Q: A binder for this short chain type dehydrogenase from leotiomyceta faces a mixture of greasy side chains, charges and backbone polar groups. How can a 75-residue minibinder make up for the water it displaces?

The target is: MAQSLEGKIAIVTGSSGGIGRAISLKLSSAGCVVICADIHETAKEDTLSTHEAVVSQGGTAEFVKVDVTDAAQVENVVRHAVEKFGRLDIMINNAGVALESSNPKPIWDFSQEVWDKDIAVNSTGVFLGCKYASAQMIKQQPLPCGDRGWILNIASIFGLQGSMYVAGYVASKHAVMGVTRAAAMDCASQRIHVNALCPGYTDTAFISSLTPEQRAVVQQKHPFRGLGKPEDVANAALFLVSEESTWISGVGLPVDGGYTAL

The starting binder is: SRMTSEELLEEFLELAREVFEIFREDNGDGEIDFDDFEFLIFLRQLAVEFAEDEDGDDDMELLIEFLRNFIEENR

Here is the predicted structure of the unmutated complex.
């Protein structure tokens, strides 16, 4: 049976590229109205923005500029969904950063400024999204299935495991797992689902320049099909925010080709 | 003379920093595309693992070659 989100209203943060873009397109193809929330409308100069791509395929979408570290902006995008479309059914908290790549350091030399930024975007941003989305969903009439909404937080395999030299990112993604569990418990009596996805490494344009020999080295840690695609994560997202996720709440689902099963 | 595993790791980390700067310049606002950043973290994790593996130097050299070629093509 094909999944259908016809008429449901979704906000996707971090929607301009990567996983957020793939989720936005997938939800739209299932019938969602998608509010594309990001600090940048277009991730790269020569690409249609996510909302333009949705509209070009016959869907309904808008762009709203949102800094997820700003509580007023997160509240405002939820209010916008209600004012424009009448309700909010699905909240995808996907915005994230990982600033360590330019200056990776062991824990004793790790920058507090990098730490603070990782926490602010990845952890506080998810908290604010959960806070304002759930507050709105509680006020709405339940859907015919009895549920009031779905909140999905995009963590990482680094919300489940550690890695050297990236303490801020790892900590921030583990905090997403904690928020997911706590919010799921608080929201259970209100019939609001709260779950997380833990994506592994997905294919990017950067990867396309690998030779076959180099690709084999990179892929040896991903036993199921090598590196993933943003669409692999979007497929899992569609399921978890659908009415068919029925008795699933409070989990972190790895979408990683078996990487964390090792 | 051959490079030690530690020297290979140090070279990898310097090249990864240079790739990061290329990504920052491409975005125009000094921030890197999140997917490209996550992949750089992954390559770094692999490099650390190969530096600790007795037979990992060949794989490390392949990763170093990839980064060098990427830098050359984008500078």
């Amino acid at each position: 049976m094909a999944q259908s989100l016809e008429g449901k209203i979704a906000i996707v943060t971090g929607s301009s590229g990567g996983i957020g873009r793939a989720i936005s397109l997938k939800l739209s193809s299932a019938g969602c109205v998608v509010i594309c929330a990001d600090i940048h409308e277009t991730a790269k100069e020569d690409t249609l923005s996510t909302h333009e791509a949705v509209v070009s395929q016959g869907g309904t979408a808008e762009f709203v500029k949102v800094d997820v570290t700003d509580a007023a902006q997160v509240e405002n995008v939820v209010r916008h969904a209600v004012e424009k479309f009448g309700r909010l059914d699905i909240m995808i908290n996907n915005a994230g950063v990982a600033l360590e790549s330019s200056n990776p350091k062991p824990i004793w030399d790790f920058s507090q400024e990098v730490w603070d930024k990782d926490i602010a975007v990845n952890s506080t941003g998810v908290f604010l999204g959960c806070k304002y989305a759930s507050a709105q969903m509680i006020k709405q009439q339940p859907l015919p299935c009895g549920d009031r909404g779905w909140i999905l937080n995009i963590a990482s395999i680094f919300g489940l495991q550690g890695s050297m030299y990236v303490a801020g990112y790892v900590a921030s993604k583990h905090a997403v797992m904690g928020v997911t569990r706590a919010a799921a418990m608080d929201c259970a009596s209100q019939r609001i689902h709260v779950n997380a996805l833990c994506p592994g490494y997905t294919d990017t344009a950067f990867i396309s320049s690998l030779t076959p020999e180099q690709r084999a080295v990179v892929q040896q840690k991903h036993p199921f099909r090598g590196l993933g695609k943003p669409e692999d994560v979007a497929n899992a997202a569609l399921f978890l925010v659908s009415e068919e996720s029925t008795w699933i709440s409070g989990v972190g689902l790895p979408v990683d080709g078996g990487y964390t099963a090792l | 003379s051959r490079m030690t595993s530690e020297e290979l790791l140090e070279e990898f980390l310097e090249l990864a920093r240079e790739v990061f700067e290329i990504f920052r310049e491409d975005n125009g606002d000094g921030e890197i595309d999140f997917d490209d950043f996550e992949f750089l973290i992954f390559l770094r994790q692999l490099a650390v693992e190969f530096a600790e593996d007795e037979d990992g130097d060949d794989d490390m050299e392949l990763l170093i070659e990839f980064l060098r070629n990427f830098i050359e093509e984008n500078r």

A: By matching both shape and chemistry. Every structure and binding effect here is computed, not measured. Each step alters the template, the best design so far, and only improvements carry forward.

Q: What does D33Q/F37M do?

A: The starting binder has no reliable placement, hence no contacts to compare. Predicted stability is unchanged, and the placement stays uncertain.

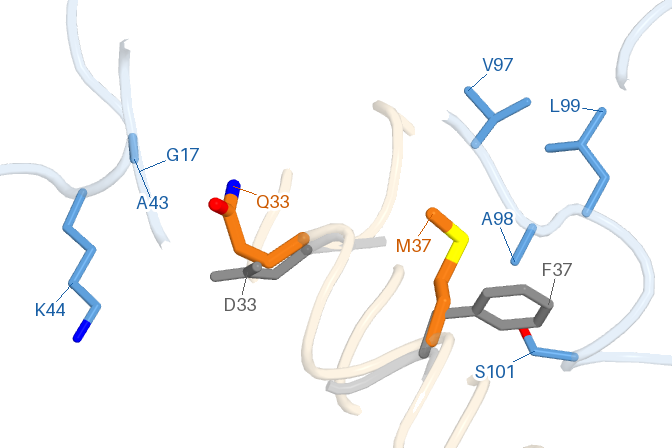
D33Q/F37M near target Val97 and Ala98, with old side chains gray, new ones orange and target residues blue. Only one of the repeated predictions is pictured each time, with dashes for its possible hydrogen bonds; the description keeps to bonds found in a majority of the models.

Q: And N27D/V48Q?

A: Neither old residue has a definite partner. The pair is predicted to be neutral, and the binder still fails to settle.

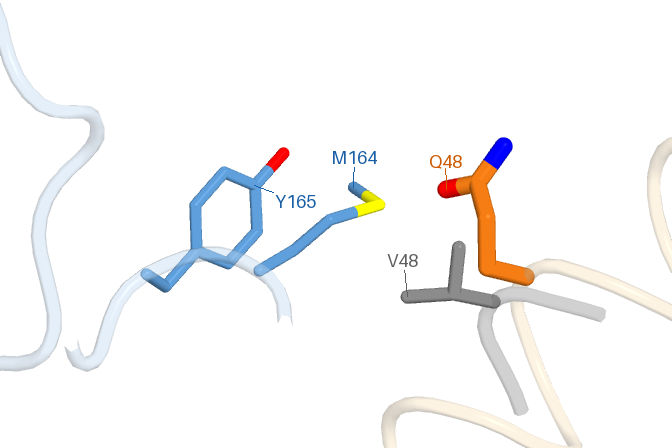
V48Q near target Met164 and Tyr165.

Q: What about R17S/D35E?

A: Again starting without defined contacts, this step is predicted to stabilize the complex and becomes the template. Ser17 hydrogen-bonds to the backbone of target Ser102, and Glu35 to that of target Ile19, which it also rests against. Glutamate's extra reach may matter, though either change could be responsible.

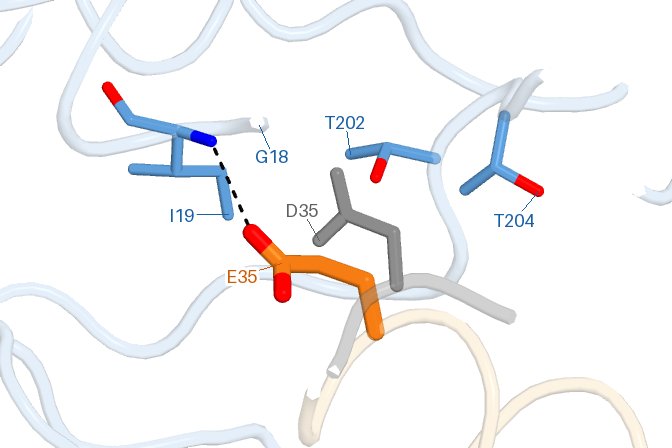
D35E near target Gly18, Ile19 and Thr204.

Q: F20A/I32M?

A: Phe20, in helix 1, touches target Ser101, Ser102 and Pro104; loop residue Ile32 touches target Ala98 and Ser101. Predicted stability holds level. Ala20 loses the proline and Met32 only grazes Ser101, suggesting that the lost packing contributes little.

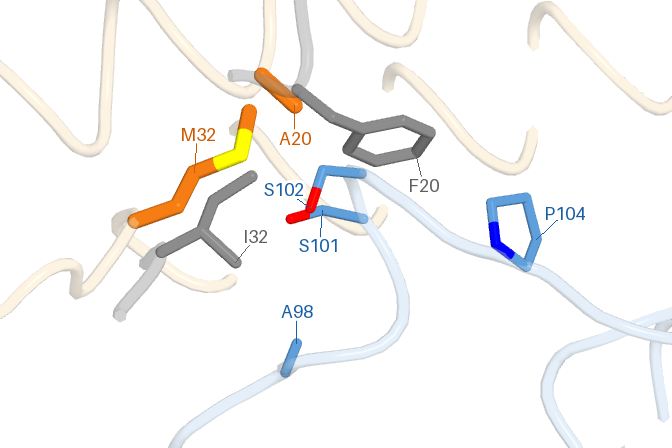
F20A/I32M near target Ala98, Ser101, Ser102 and Pro104.

Q: How does E38D/F50L fare?

A: In helix 2, Glu38 hydrogen-bonds to target Ser156 and Tyr169 amid aromatic rings, while Phe50 meets target Val217. The predicted effect is neutral. Asp38 keeps both bonds, and new packing by binder Leu46 may offset Leu50's fainter contact with the valine.

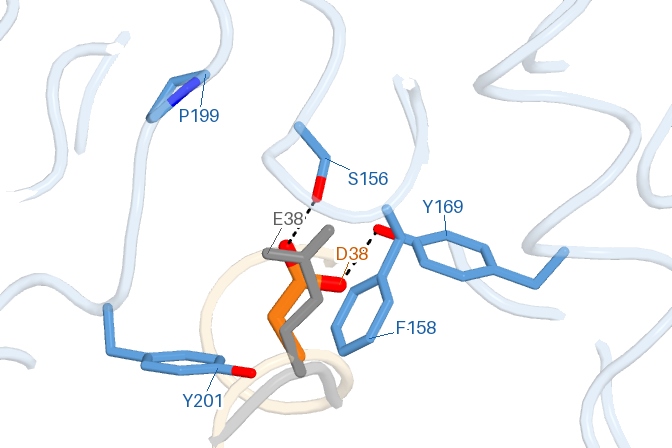
E38D near target Ser156, Phe158 and Tyr169.

Q: And F23W/E35L?

A: Phe23 lies against target Phe206, and Glu35 bonds to target Ile19. The pair is predicted to destabilize the complex. Trp23 keeps its partner, but Leu35 rests on target Thr204 and cannot make the backbone bond, a plausible cost.

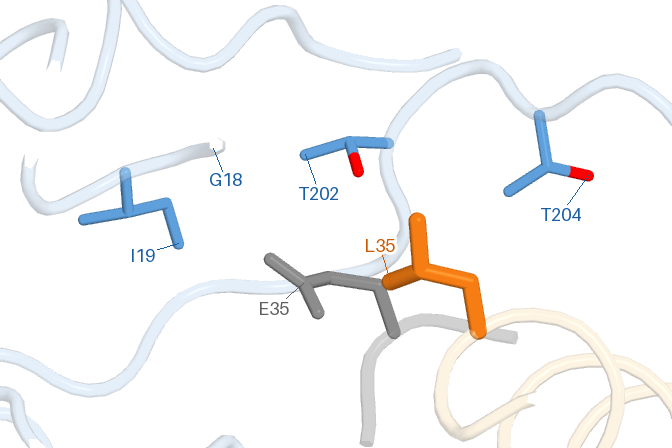
E35L near target Ile19 and Thr204.

Q: What about D29Y/E31L, in the binder's loop?

A: Asp29 hydrogen-bonds to target His40; Glu31 touches target Val97 and Leu99 and forms a salt bridge with Lys117. Stability is predicted to stay similar. Both replacements offer only packing, so these polar links seem dispensable.

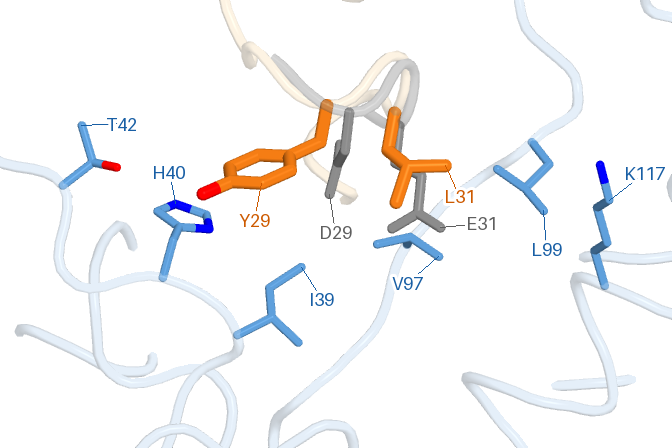
D29Y/E31L near target His40, Val97, Leu99 and Lys117.

Q: F34S/D59K?

A: Phe34 contacts target Gly96 and Tyr169, and Asp59, in helix 3, contacts target Val217. This step is predicted to stabilize the complex and is kept. Ser34 hydrogen-bonds to that glycine's backbone and to the tyrosine, while Lys59 retains the valine. A small hydroxyl probably suits these polar groups better than a ring, though its effect is not isolated.

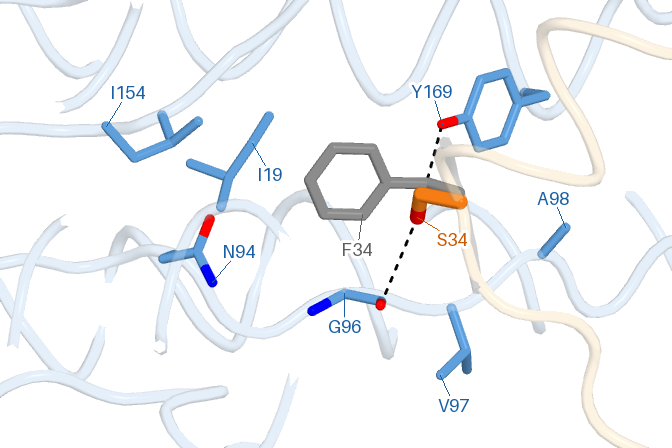
F34S near target Gly96 and Tyr169.

Q: What happens with F37R/F70M?

A: Phe37 nestles among target Ala98, Glu100, Val166 and Tyr169; Phe70 meets target Phe206. The changes are predicted to destabilize the complex greatly, and no reliable placement survives. Burying arginine's charge may be the trouble, but Met70 could contribute.

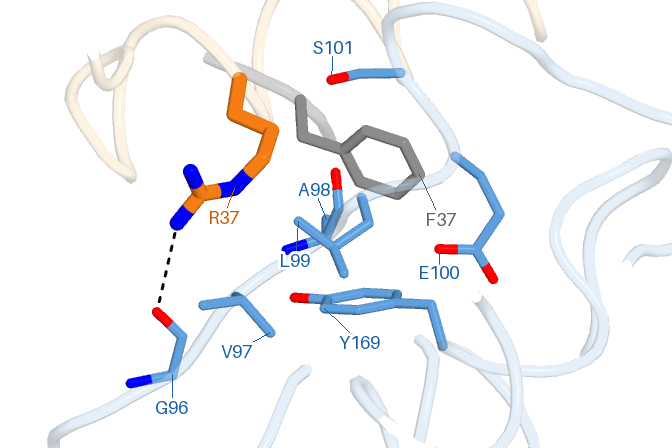
F37R near target Ala98, Glu100 and Tyr169.

Q: And V19M/E35I?

A: Binder Val19 touches target Phe206, while Glu35 holds the backbone of target Ile19. A large destabilization is predicted. Met19 keeps its contact, and Ile35 sits against target Gly18, Ile19 and Thr204 without the hydrogen bond. Binder Ile32 and Ser34 also lose a bond each, so the branched side chain may unseat its neighbors.

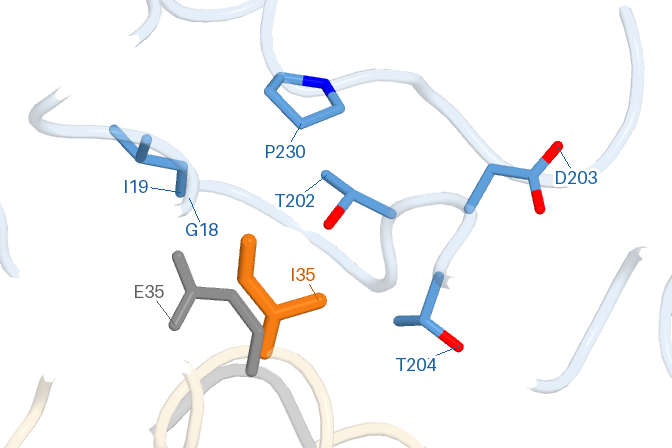
E35I near target Gly18, Ile19 and Thr204.

Q: F37V/E49Y?

A: Phe37 has the four partners just described, and Glu49 forms a salt bridge with target Lys221. Together the changes are predicted to destabilize the complex. Val37 reaches only target Ala98, and Tyr49 finds no lasting partner. Either lost packing or lost charge pairing could explain it.

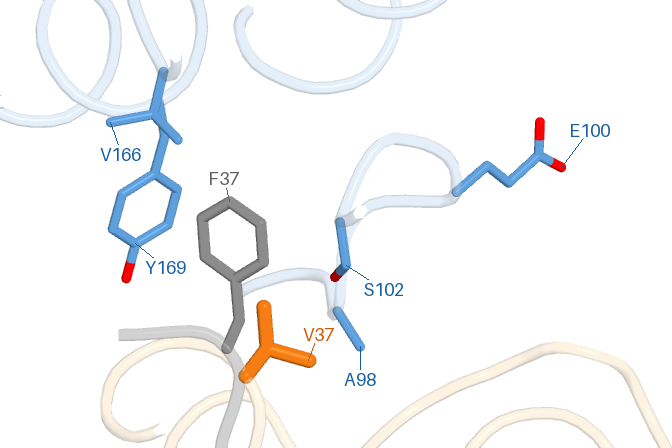
F37V near target Ala98, Val166 and Tyr169.

Q: What about F42W/F70W?

A: Phe42 lies among target Tyr201, Val218, Lys221, His222 and Tyr259, with Phe70 against target Phe206. The pair is predicted to stabilize the complex and joins the template. Trp42 occupies the same pocket and hydrogen-bonds to the Val218 backbone; Trp70 keeps its partner. Larger rings and the indole NH may both help.

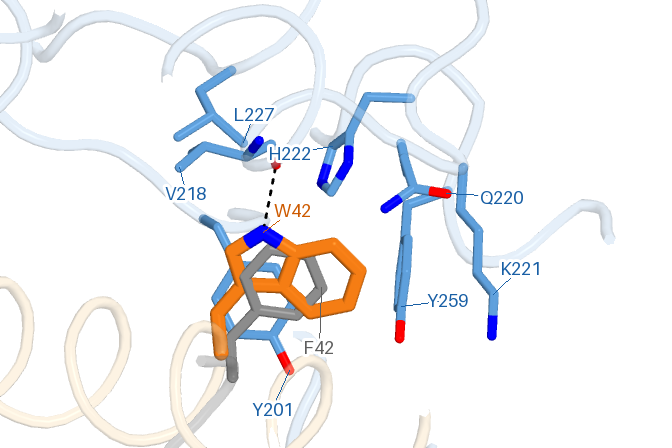
F42W near target Tyr201, Val218, His222 and Tyr259.

Q: And S17G/L40Q?

A: Ser17 now only brushes target Ser102 and Asn103, while Leu40 presses on target Phe206. This step is predicted to destabilize the complex. Gly17 skims the serine, Gln40 hardly reaches the ring, and binder Arg44 loses its bond to target Met164. Poorer nonpolar packing or glycine's loosening of helix 1 may be responsible.

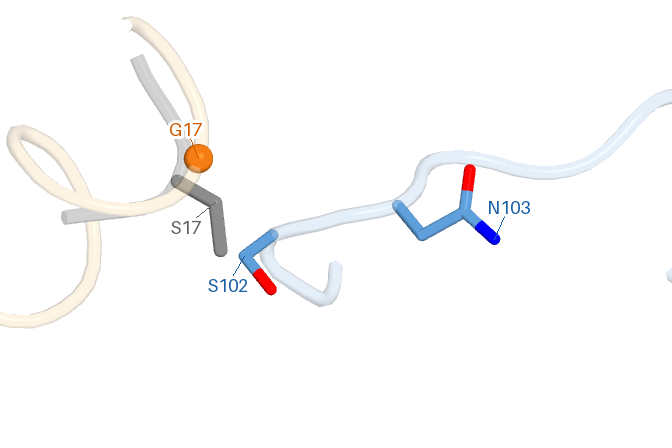
S17G near target Ser102 and Asn103.

Q: D33A/I41L?

A: Asp33 grazes target Gly96, and Ile41 contacts target Phe158 and Val166. Predicted stability is essentially unchanged. Ala33 remains peripheral and Leu41 keeps both partners, consistent with a conservative swap.

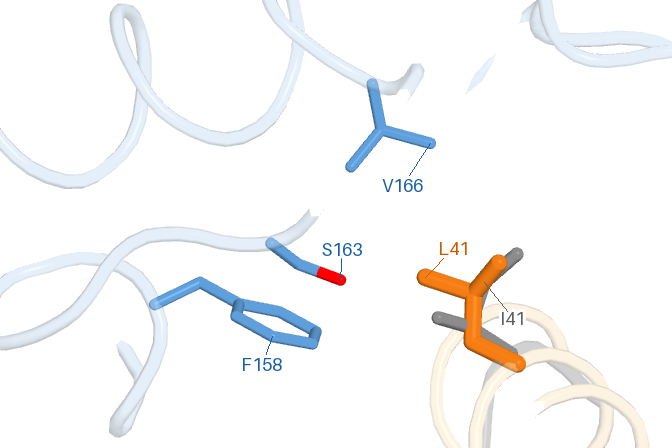
I41L near target Phe158 and Val166.

Q: What does D26Q/F39N do?

A: Asp26 forms a salt bridge with target Lys44, and Phe39 touches target Phe206, Val218 and Leu227. The step is predicted to stabilize the complex and carries forward. Gln26 gives up the bridge, but Asn39 hydrogen-bonds to target Thr204 and the Thr202 backbone. Binder Leu43, Phe66 and Trp70 gain contacts at target Phe206 or Ile207. The smaller polar residue may let the helices settle closer, although Gln26 could share the credit.

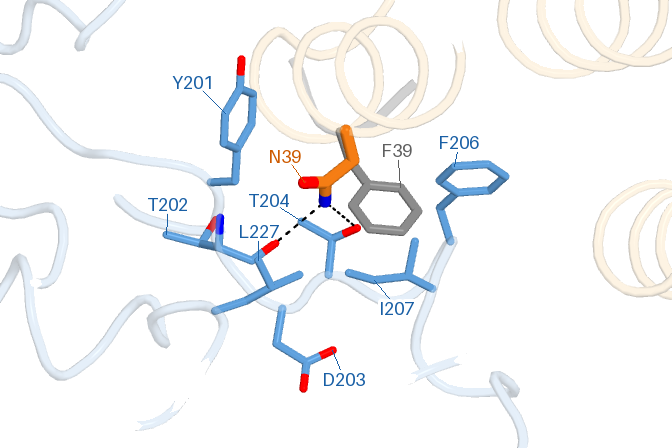
F39N near target Thr202, Thr204, Phe206 and Ile207.

Q: Which design is best overall?

A: The one carrying R17S/D26Q/F34S/D35E/F39N/F42W/D59K/F70W, predicted to form a far more stable complex than the start, with a well-defined interface: SRMTSEELLEEFLELASEVFEIFREQNGDGEIDSEDFENLIWLRQLAVEFAEDEDGDDKMELLIEFLRNWIEENR

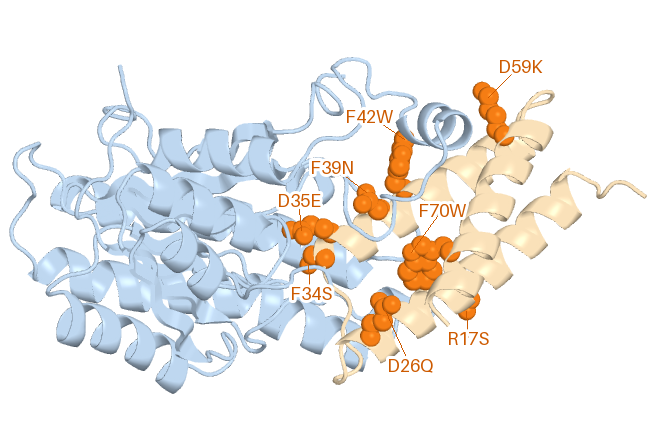
The whole final complex, with the target pale blue, the binder pale orange and changed side chains as orange spheres.

Q: So what does this target want from a binder?

A: The predictions favor an interface carried by helix 2, though paired changes leave individual roles uncertain. It needs well-placed hydrogen bonds: small Ser34 at target Gly96, Glu35 at target Ile19, an acid at binder position 38 for target Ser156 and Tyr169, and Asn39 at target Thr202 and Thr204.

They also favor aromatic bulk at binder positions 37 and 42, an aliphatic residue at 41, and nonpolar side chains such as Leu40 and Trp70 around target Phe206. They argue against a nonpolar residue at binder position 35, arginine or valine at 37, and glycine at 17 combined with glutamine at 40.